Side-chain replacements in a nanobody against a DUF3168 protein

The target was a DUF3168 domain-containing protein from Burkholderiaceae. Its site was a stretch of beta strands with neighboring loops and helical segments, where exposed hydrophobic side chains lay among charged and polar ones.

Target sequence: MPSVEGIVHGALKALADGRVYPDLAKTRAAVPYIVYQAVGGIDETTLSGADQLQNTRMQITVWAADRATASSLMQQIRNAMTAEPVRAVPIGAPVSEYEDDTKLYGSRLDFSVWWRP

Starting nanobody (VHH): QVQLQESGGGLVQPGGSLRLSCAASGFTFSKYAMSWVRQAPGEGREWVSSITGDGGYTYYADSVKGRFTIARDNVKNTLYLLMDSLKSDDTAVYYCAKISYDDDSYNGRIYWGQGTQVTVSS

Here is the predicted structure of the unmutated complex.
Amino acid sequence: MPSVEGIVHGALKALADGRVYPDLAKTRAAVPYIVYQAVGGIDETTLSGADQLQNTRMQITVWAADRATASSLMQQIRNAMTAEPVRAVPIGAPVSEYEDDTKLYGSRLDFSVWWRP
Amino acid sequence: QVQLQESGGGLVQPGGSLRLSCAASGFTFSKYAMSWVRQAPGEGREWVSSITGDGGYTYYADSVKGRFTIARDNVKNTLYLLMDSLKSDDTAVYYCAKISYDDDSYNGRIYWGQGTQVTVSS
Repeated sequence: MPSVEGIVHGALKALADGRVYPDLAKTRAAVPYIVYQAVGGIDETTLSGADQLQNTRMQITVWAADRATASSLMQQIRNAMTAEPVRAVPIGAPVSEYEDDTKLYGSRLDFSVWWRP
Repeated sequence: QVQLQESGGGLVQPGGSLRLSCAASGFTFSKYAMSWVRQAPGEGREWVSSITGDGGYTYYADSVKGRFTIARDNVKNTLYLLMDSLKSDDTAVYYCAKISYDDDSYNGRIYWGQGTQVTVSS
């Protein structure tokens, strides 16, 4: 049974020439790259169910050398995450970031993902 | 206090139609995505459909795609599920759901209504 991280990775793996990483990019990752992280969610366990419907808040961040690339890739992420089979719902709008140490432009968006373990 | 109240369920024959409603109060309705989730007797809960806060995007489980339509009226603070071509497999209690996340943490809470029974039987 795929984890929610596996489901998300599968949806994003074709983007950014495959530079899609859980939690952290590898050291000196080429740009652009995508990071995804389960940052929260609801795990309701009941005594009655064999399968439990879950909802996870998945945070996805793009890092790129310029703002236009970061924004374009975030739109592709939004399209992939909201399509089959993930059908996630975006939470709010993308937040722009800039990391001065790396000189990279970031775009971050959280998604509400319904899934079944 | 977040309150969700479903209505519109009932007994219907296969091939029939129903419209479910969910009246929402206690929060700024238009800011939050809403979902329908159903639970058949003796089974786990099954996500059915979701809609974004502004209504711009809708999402459906494969089992209901093409037959069900989610909608919202942000003036009346009401979520809808229009169900066509109903099958016996659609028999369930239908809940509307709101997920809230705290600003200072990413842990969330699901708010459920009491549910409305839909029974599809010949």

Numbering is sequential along each chain and follows no antibody scheme. All structures and binding effects here were computed by prediction, and none was measured in a laboratory.

In the starting model, target W114 was surrounded by binder S35 in CDR1, W47 in the framework, and I99 and I110 in CDR3. Binder Y101 and Y106 lay against target R57, while Y59 in CDR2 covered target T82 and V89. Each variant was made from and compared with the template, meaning the best design up to that point.

The Y106W+I110L variant's engagement with the target likely faded. In the template's CDR3, Y106 rested on target V39 and R57 and hydrogen-bonded to target Q59, while I110 touched target I42 and W114. Tryptophan is bulkier and lacks the hydroxyl, and leucine branches differently, so either could have disturbed the fit. The variant had no reliable pose to check this against.

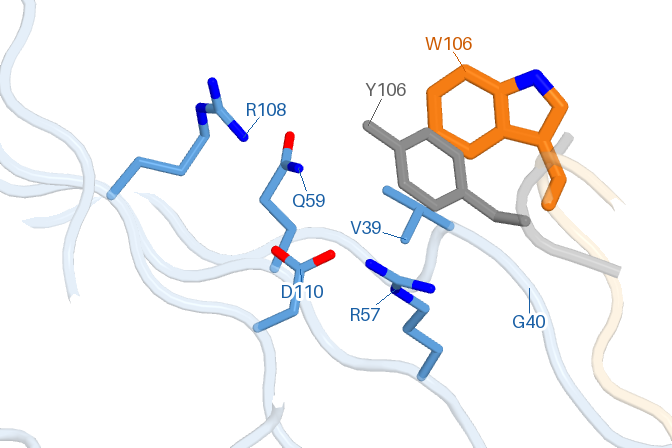
Y106W near target V39, R57 and Q59, with the old side chain in gray, the new one in orange and target residues in blue. These views use one predicted model apiece and draw its polar contacts as dashes; some don't hold up in repeat predictions, and the text doesn't count them.

Y106L+I110T probably impaired binding, according to the prediction. This pair removed the aromatic ring and hydroxyl at binder position 106 and put a smaller, more polar residue where I110 had met target W114. Lost hydrophobic contact was a plausible cause, although the new complex was too uncertain to interpret.

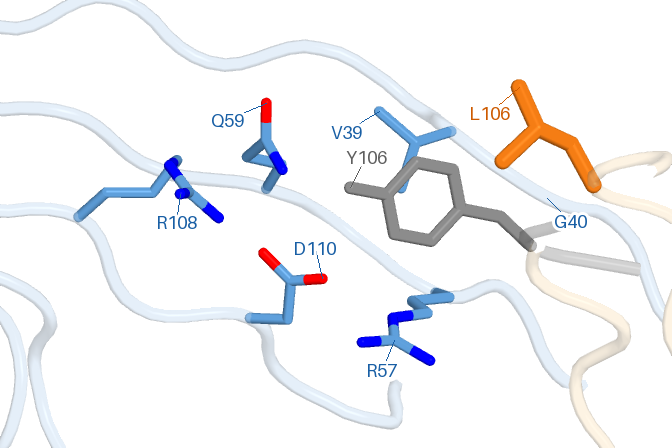
Y106L beside target V39, G40, R57 and Q59.

Within the binder, the R109I+I110E change decreased predicted affinity for the target. R109 in CDR3 had only grazed target I42, whereas I110 sat against target I42 and W114. No dependable pose emerged, but a carboxylate is costly to bury between such side chains, which made the glutamate a reasonable suspect.

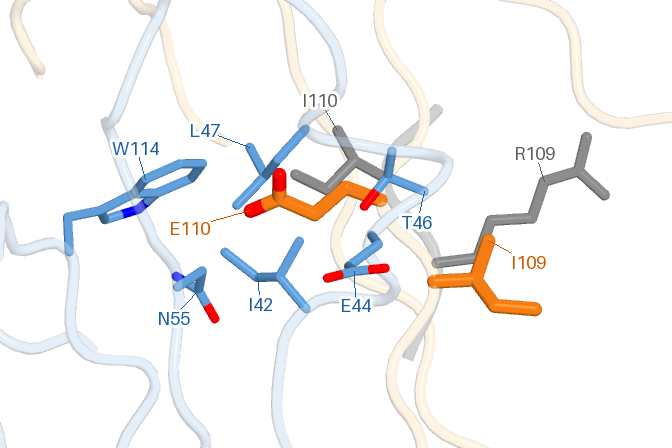
R109I+I110E with target I42, E44, N55 and W114.

N107L+R109I on the target: a predicted impairment. Both CDR3 residues had been marginal contacts, N107 near target G40 and G41, and R109 near target I42. Making them hydrophobic left the binder without a well-defined placement, and those light original contacts did not explain the loss.

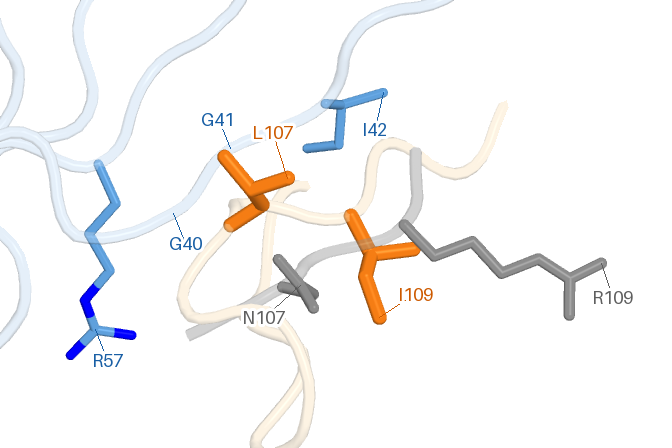
N107L+R109I laid onto the template's pose, near target G40, G41, I42 and R57.

The D102P+Y106R variant's engagement likely weakened in the model. D102 in CDR3 had no stable target contact, but proline could have restricted the loop's shape. Arginine at binder position 106 would also have brought positive charge to where tyrosine lay on target R57. With the pose unresolved, both remained inferences.

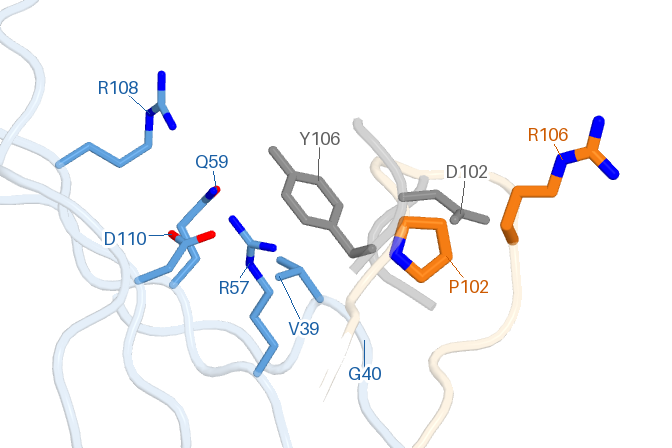
D102P+Y106R laid onto the template's pose, near target V39, R57 and Q59.

Y59W+R109K was predicted to impair binding. Y59 in CDR2 had fitted against target T82 and V89, and a larger indole may have been hard to accommodate there. The lysine preserved the charge of a peripheral CDR3 residue. The variant could not be placed with confidence, and the starting design remained the template.

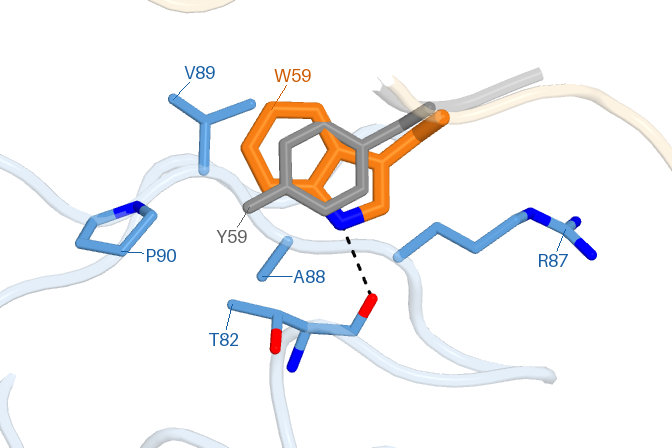
Y59W beside target T82, R87, V89 and P90.

Within the binder, the A33I+Y57T change increased predicted affinity. A33 in CDR1 had hardly reached target V89, and isoleucine now packed against it, a natural pairing of aliphatic side chains. In CDR2, Y57 had only brushed target R78, and threonine made no steady contact. Elsewhere, binder I110 traded target I42 for N55, and the hydrogen bonds from binder S35 to target W114 and binder Y106 to target Q59 disappeared. The I33 packing was the most visible explanation, though the replacements came together. Both were carried into the new template.

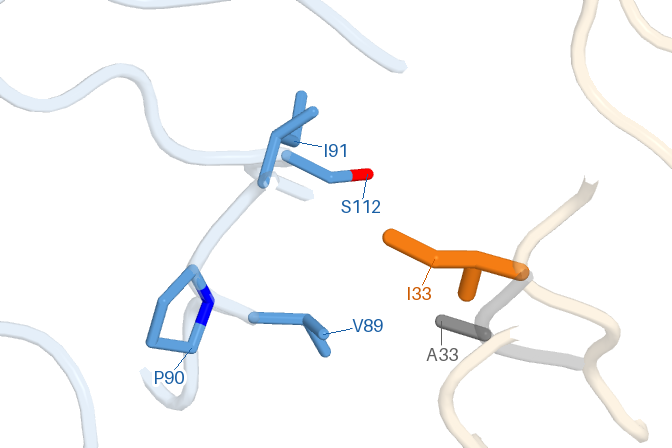
A33I with target V89, P90, I91 and S112.

G108N+R109F on the target: probable impairment of modelled binding. In CDR3, G108 had just reached target N55, and R109 target D43. The asparagine skimmed target G41 through E44 and N55 through R57, and the phenylalanine leaned on target E44. Binder D103 also gained a salt bridge to target R57, and binder Y106 a backbone hydrogen bond to target G40. These added contacts did not account for the decline, although a phenyl ring is a poor partner for a carboxylate.

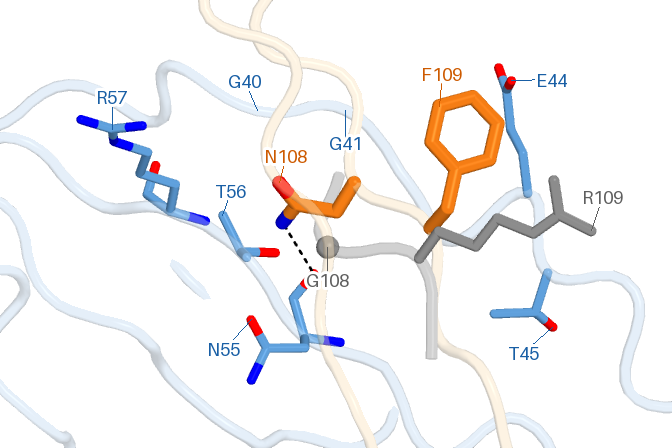
G108N+R109F among target G41, E44, N55 and R57.

The I33A+D103P variant's engagement with the target was expected to fade. Returning to alanine removed the side chain that had packed against target V89, while proline constrained a CDR3 position with no steady contact in this template. The result fitted a useful role for I33, but the accompanying proline and an uncertain pose prevented a firm assignment.

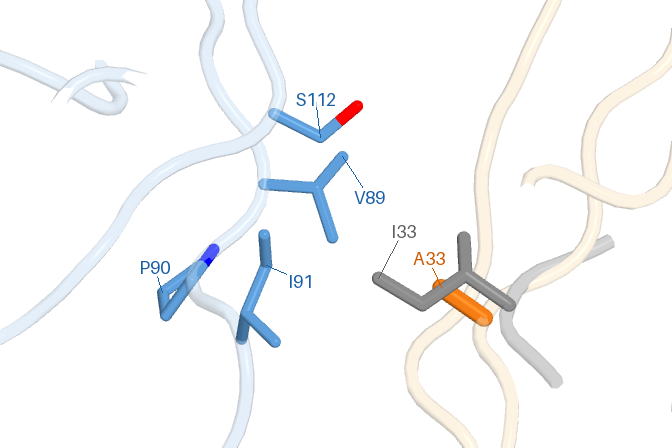
I33A near target V89, P90, I91 and S112.

Y101F+Y106Q probably impaired binding, and by a large predicted margin. Binder Y101 had lain against target R57 and I91 while hydrogen-bonding to target N55 and S112. Phenylalanine keeps the ring but offers no side-chain hydrogen bond. Glutamine meanwhile replaced the Y106 ring, which in this template touched target G41 and I42. No trustworthy pose was obtained.

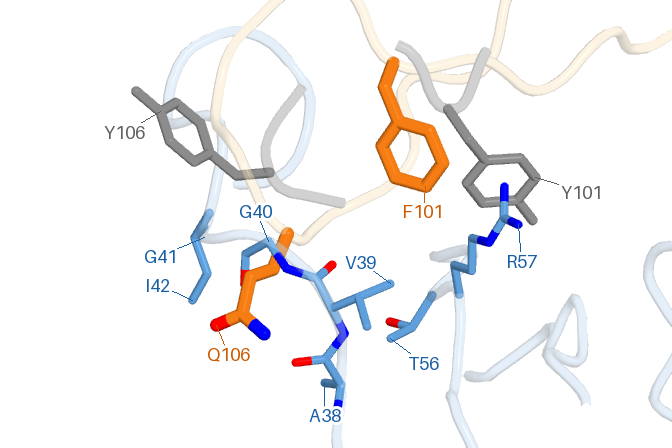
Y101F+Y106Q laid onto the template's pose, near target V39, G41, I42 and R57.

Within the binder, the Y106N+N107G change left predicted affinity about the same. The packing of Y106 on target G41 and I42 vanished, as did the backbone hydrogen bond from N107 to target G41, while binder Y101 gained contact with target S112. Y106 thus looked dispensable in this template, which pointed toward Y101F in the previous variant without proving it responsible. The template was kept unchanged.

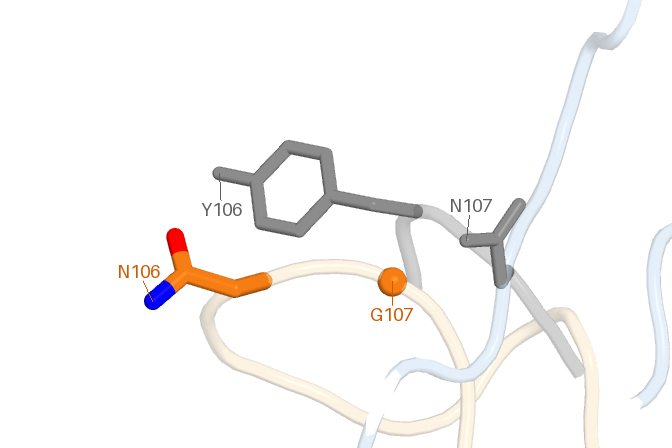
Y106N+N107G with the old binder laid onto the new pose and no target residue close enough to draw.

Y59V+G108D on the target: a large predicted improvement. In CDR2, tyrosine had contacted target T82, V89 and P90, and the compact valine sat against target T82, R87 and V89. In CDR3, a glycine that scarcely met target N55 became an aspartate forming a salt bridge with target R57.

The surrounding contacts shifted too. Binder S35 regained its hydrogen bond to target W114, binder W47 packed against target L53, and binder S50 reached target V89. Binder D62 stopped pressing on the like-charged target E84. The smaller residue may have let the surfaces settle together while the aspartate anchored CDR3, but their shares could not be separated. Both replacements entered the template.

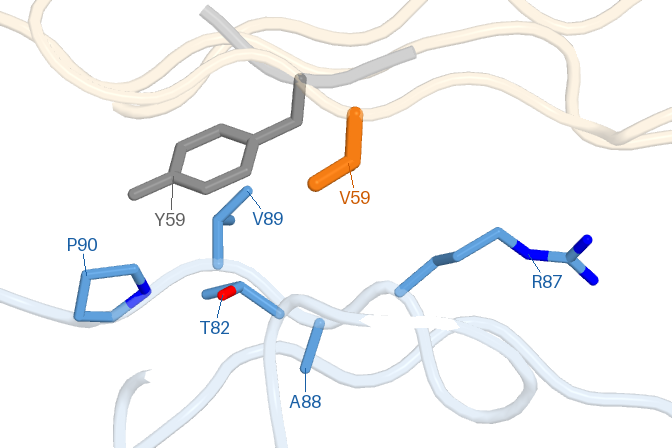
Y59V with target T82, R87, V89 and P90.

The V59I+I110H variant's engagement likely faded sharply in the model. Isoleucine kept valine's partners, target T82, R87 and V89, while histidine extended binder position 110 from target W114 to target I42, E44 and N55 as well. However, binder V37, S50 and T57 lost their respective contacts with target W114, V89 and P90. The added bulk may have eased the surfaces apart.

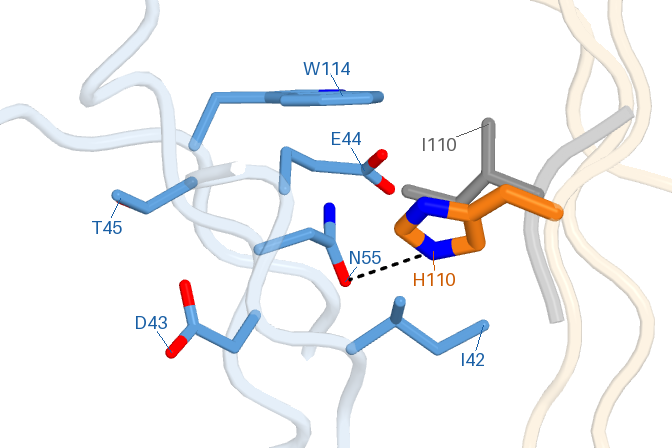
I110H among target I42, E44, N55 and W114.

I33Y+S50E was predicted to impair binding severely. Binder I33 now rested on target V89 and I91, and S50 in CDR2 also touched target V89. A large ring and a charged side chain were probably too much for this closely covered hydrophobic patch, though the variant gave no credible pose to confirm it.

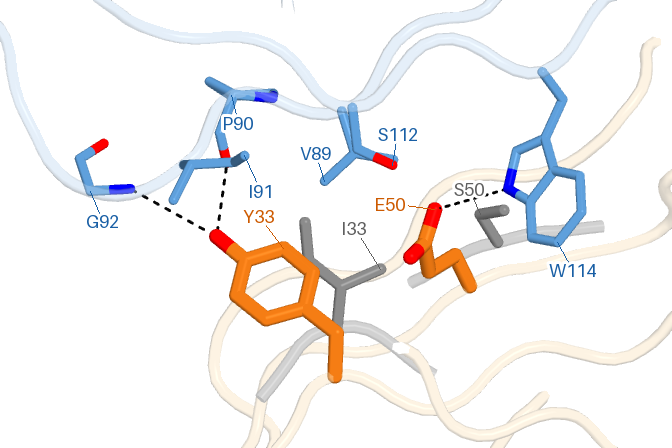
I33Y+S50E near target V89, P90, I91 and W114.

Within the binder, the T57Y+D108G change greatly decreased computed affinity. T57 had come to rest on target P90, and tyrosine kept that contact while adding target V89 and T82, including a hydrogen bond to the latter's backbone. Glycine exchanged the salt bridge to target R57 for a backbone hydrogen bond to target G41. Binder I33, S50 and T52 lost contact with target I91, V89 and P90, respectively. The missing charge pair, displacement by the tyrosine, or both could have outweighed the gains.

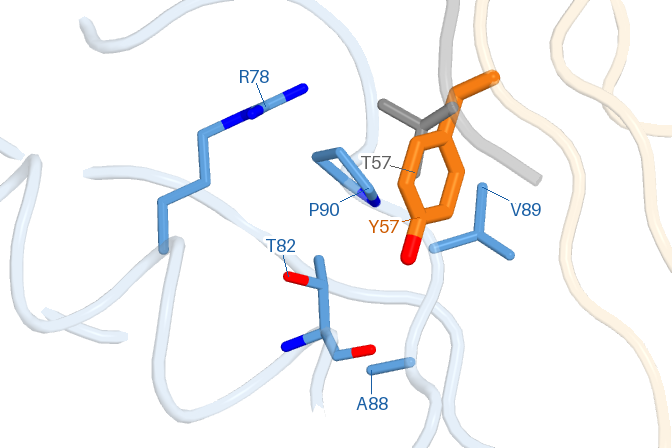
T57Y beside target R78, T82, V89 and P90.

S35R+Y101F on the target: a severe predicted impairment. The small S35 in CDR1 had both touched and hydrogen-bonded to target W114, where arginine would probably struggle to fit. Y101F removed the hydroxyl from a residue that hydrogen-bonded to target S112. The pose was indeterminate, but both variants containing Y101F had now fared very poorly.

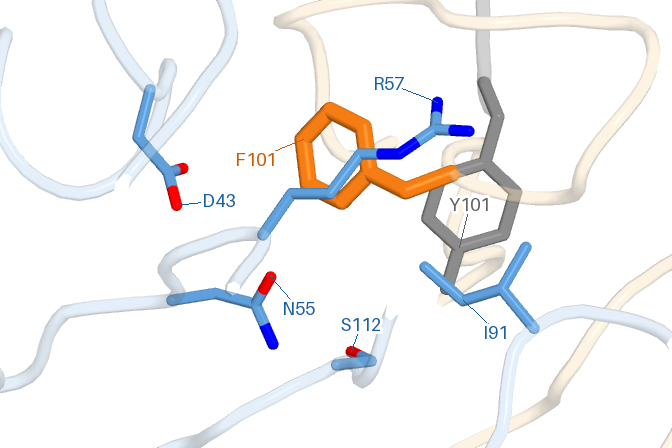
Y101F laid onto the template's pose, near target N55, R57, I91 and S112.

The S35I+I110Y variant's engagement was expected to fall steeply. Both new side chains still touched target W114, and the tyrosine also reached target I42. Yet isoleucine could not make serine's hydrogen bond, and binder framework residue V37 lost its contact with the tryptophan. This suggested that fit around the indole mattered more than extra hydrophobic surface.

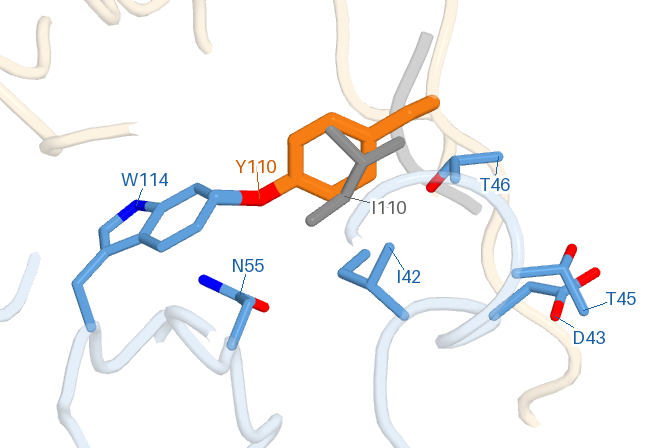
I110Y with target I42, T45, N55 and W114.

D103G+D108W probably impaired binding heavily, as modelled. In the template, both CDR3 aspartates formed salt bridges with target R57, and these replacements removed both charges. Tryptophan can stack on arginine, but no convincing pose emerged to suggest that it did. Loss of charge pairing was the simplest reading.

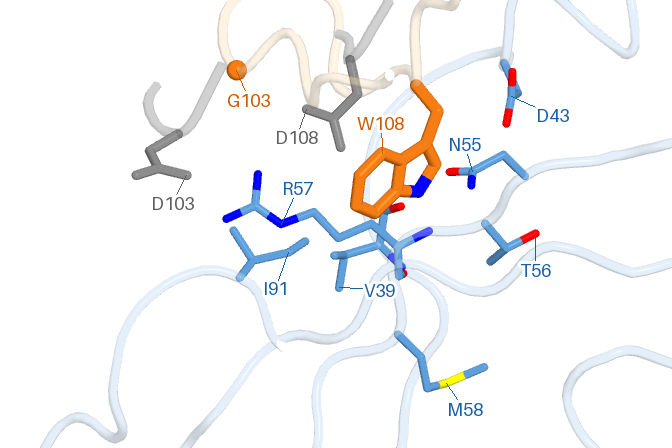
D103G+D108W laid onto the template's pose, near target V39, N55, R57 and I91.

Within the binder, the T57S+V59I change sharply decreased predicted affinity. Serine, one methyl group smaller, lost threonine's contact with target P90, while isoleucine, one carbon larger, retained target T82, R87 and V89. Binder S50 and T52 came away from target V89 and P90. Both V59I variants lost the S50 contact and fared much worse, which hinted at a tight size limit at binder position 59.

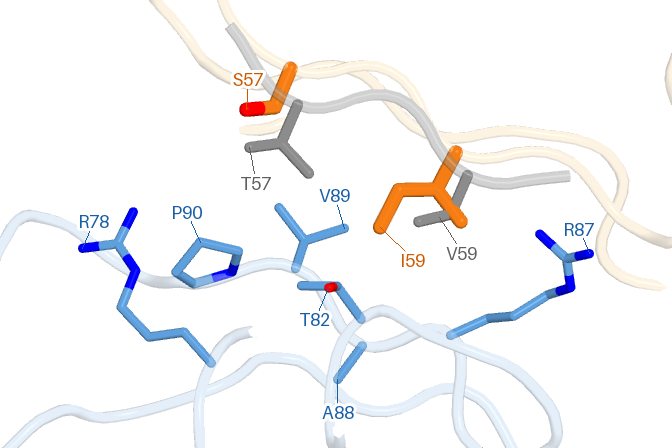
T57S+V59I beside target T82, R87, V89 and P90.

The best design overall carried A33I+Y57T+Y59V+G108D. It was predicted to bind far better than the start, with moderate confidence in its modelled interface.

Final sequence: QVQLQESGGGLVQPGGSLRLSCAASGFTFSKYIMSWVRQAPGEGREWVSSITGDGGTTVYADSVKGRFTIARDNVKNTLYLLMDSLKSDDTAVYYCAKISYDDDSYNDRIYWGQGTQVTVSS

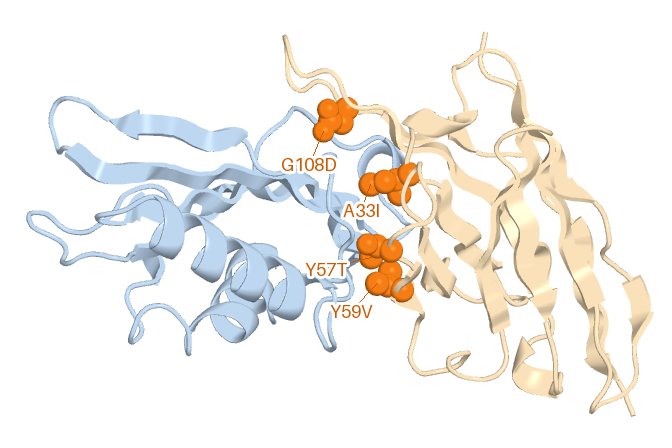
The whole final complex, with the target in pale blue, the binder in pale orange and the side chains changed from the start as orange spheres.

Taken together, the predictions favored compact side chains over target T82, V89, P90 and I91: isoleucine at binder position 33, valine at 59, and the small S50, T52 and T57 around them. At target W114 they favored a small hydrogen-bonding residue at binder position 35 and isoleucine at 110, supported by binder V37, W47, I99 and W112. At target R57 they favored acidic residues at binder positions 103 and 108, alongside a tyrosine at 101 able to hydrogen-bond to target S112. Binder framework residues R45, D62 and K65 added salt bridges to target D51, R87 and E84, respectively, but were never varied.

The predictions disfavored variants that enlarged those compact residues, put charge against the hydrophobic patches, introduced proline into CDR3, or removed the Y101 hydroxyl or the aspartates facing target R57. Because replacements always came in pairs, each single-position preference remained an inference. A side chain that gained contacts while its neighbors lost theirs was a recurring sign of weaker predicted binding.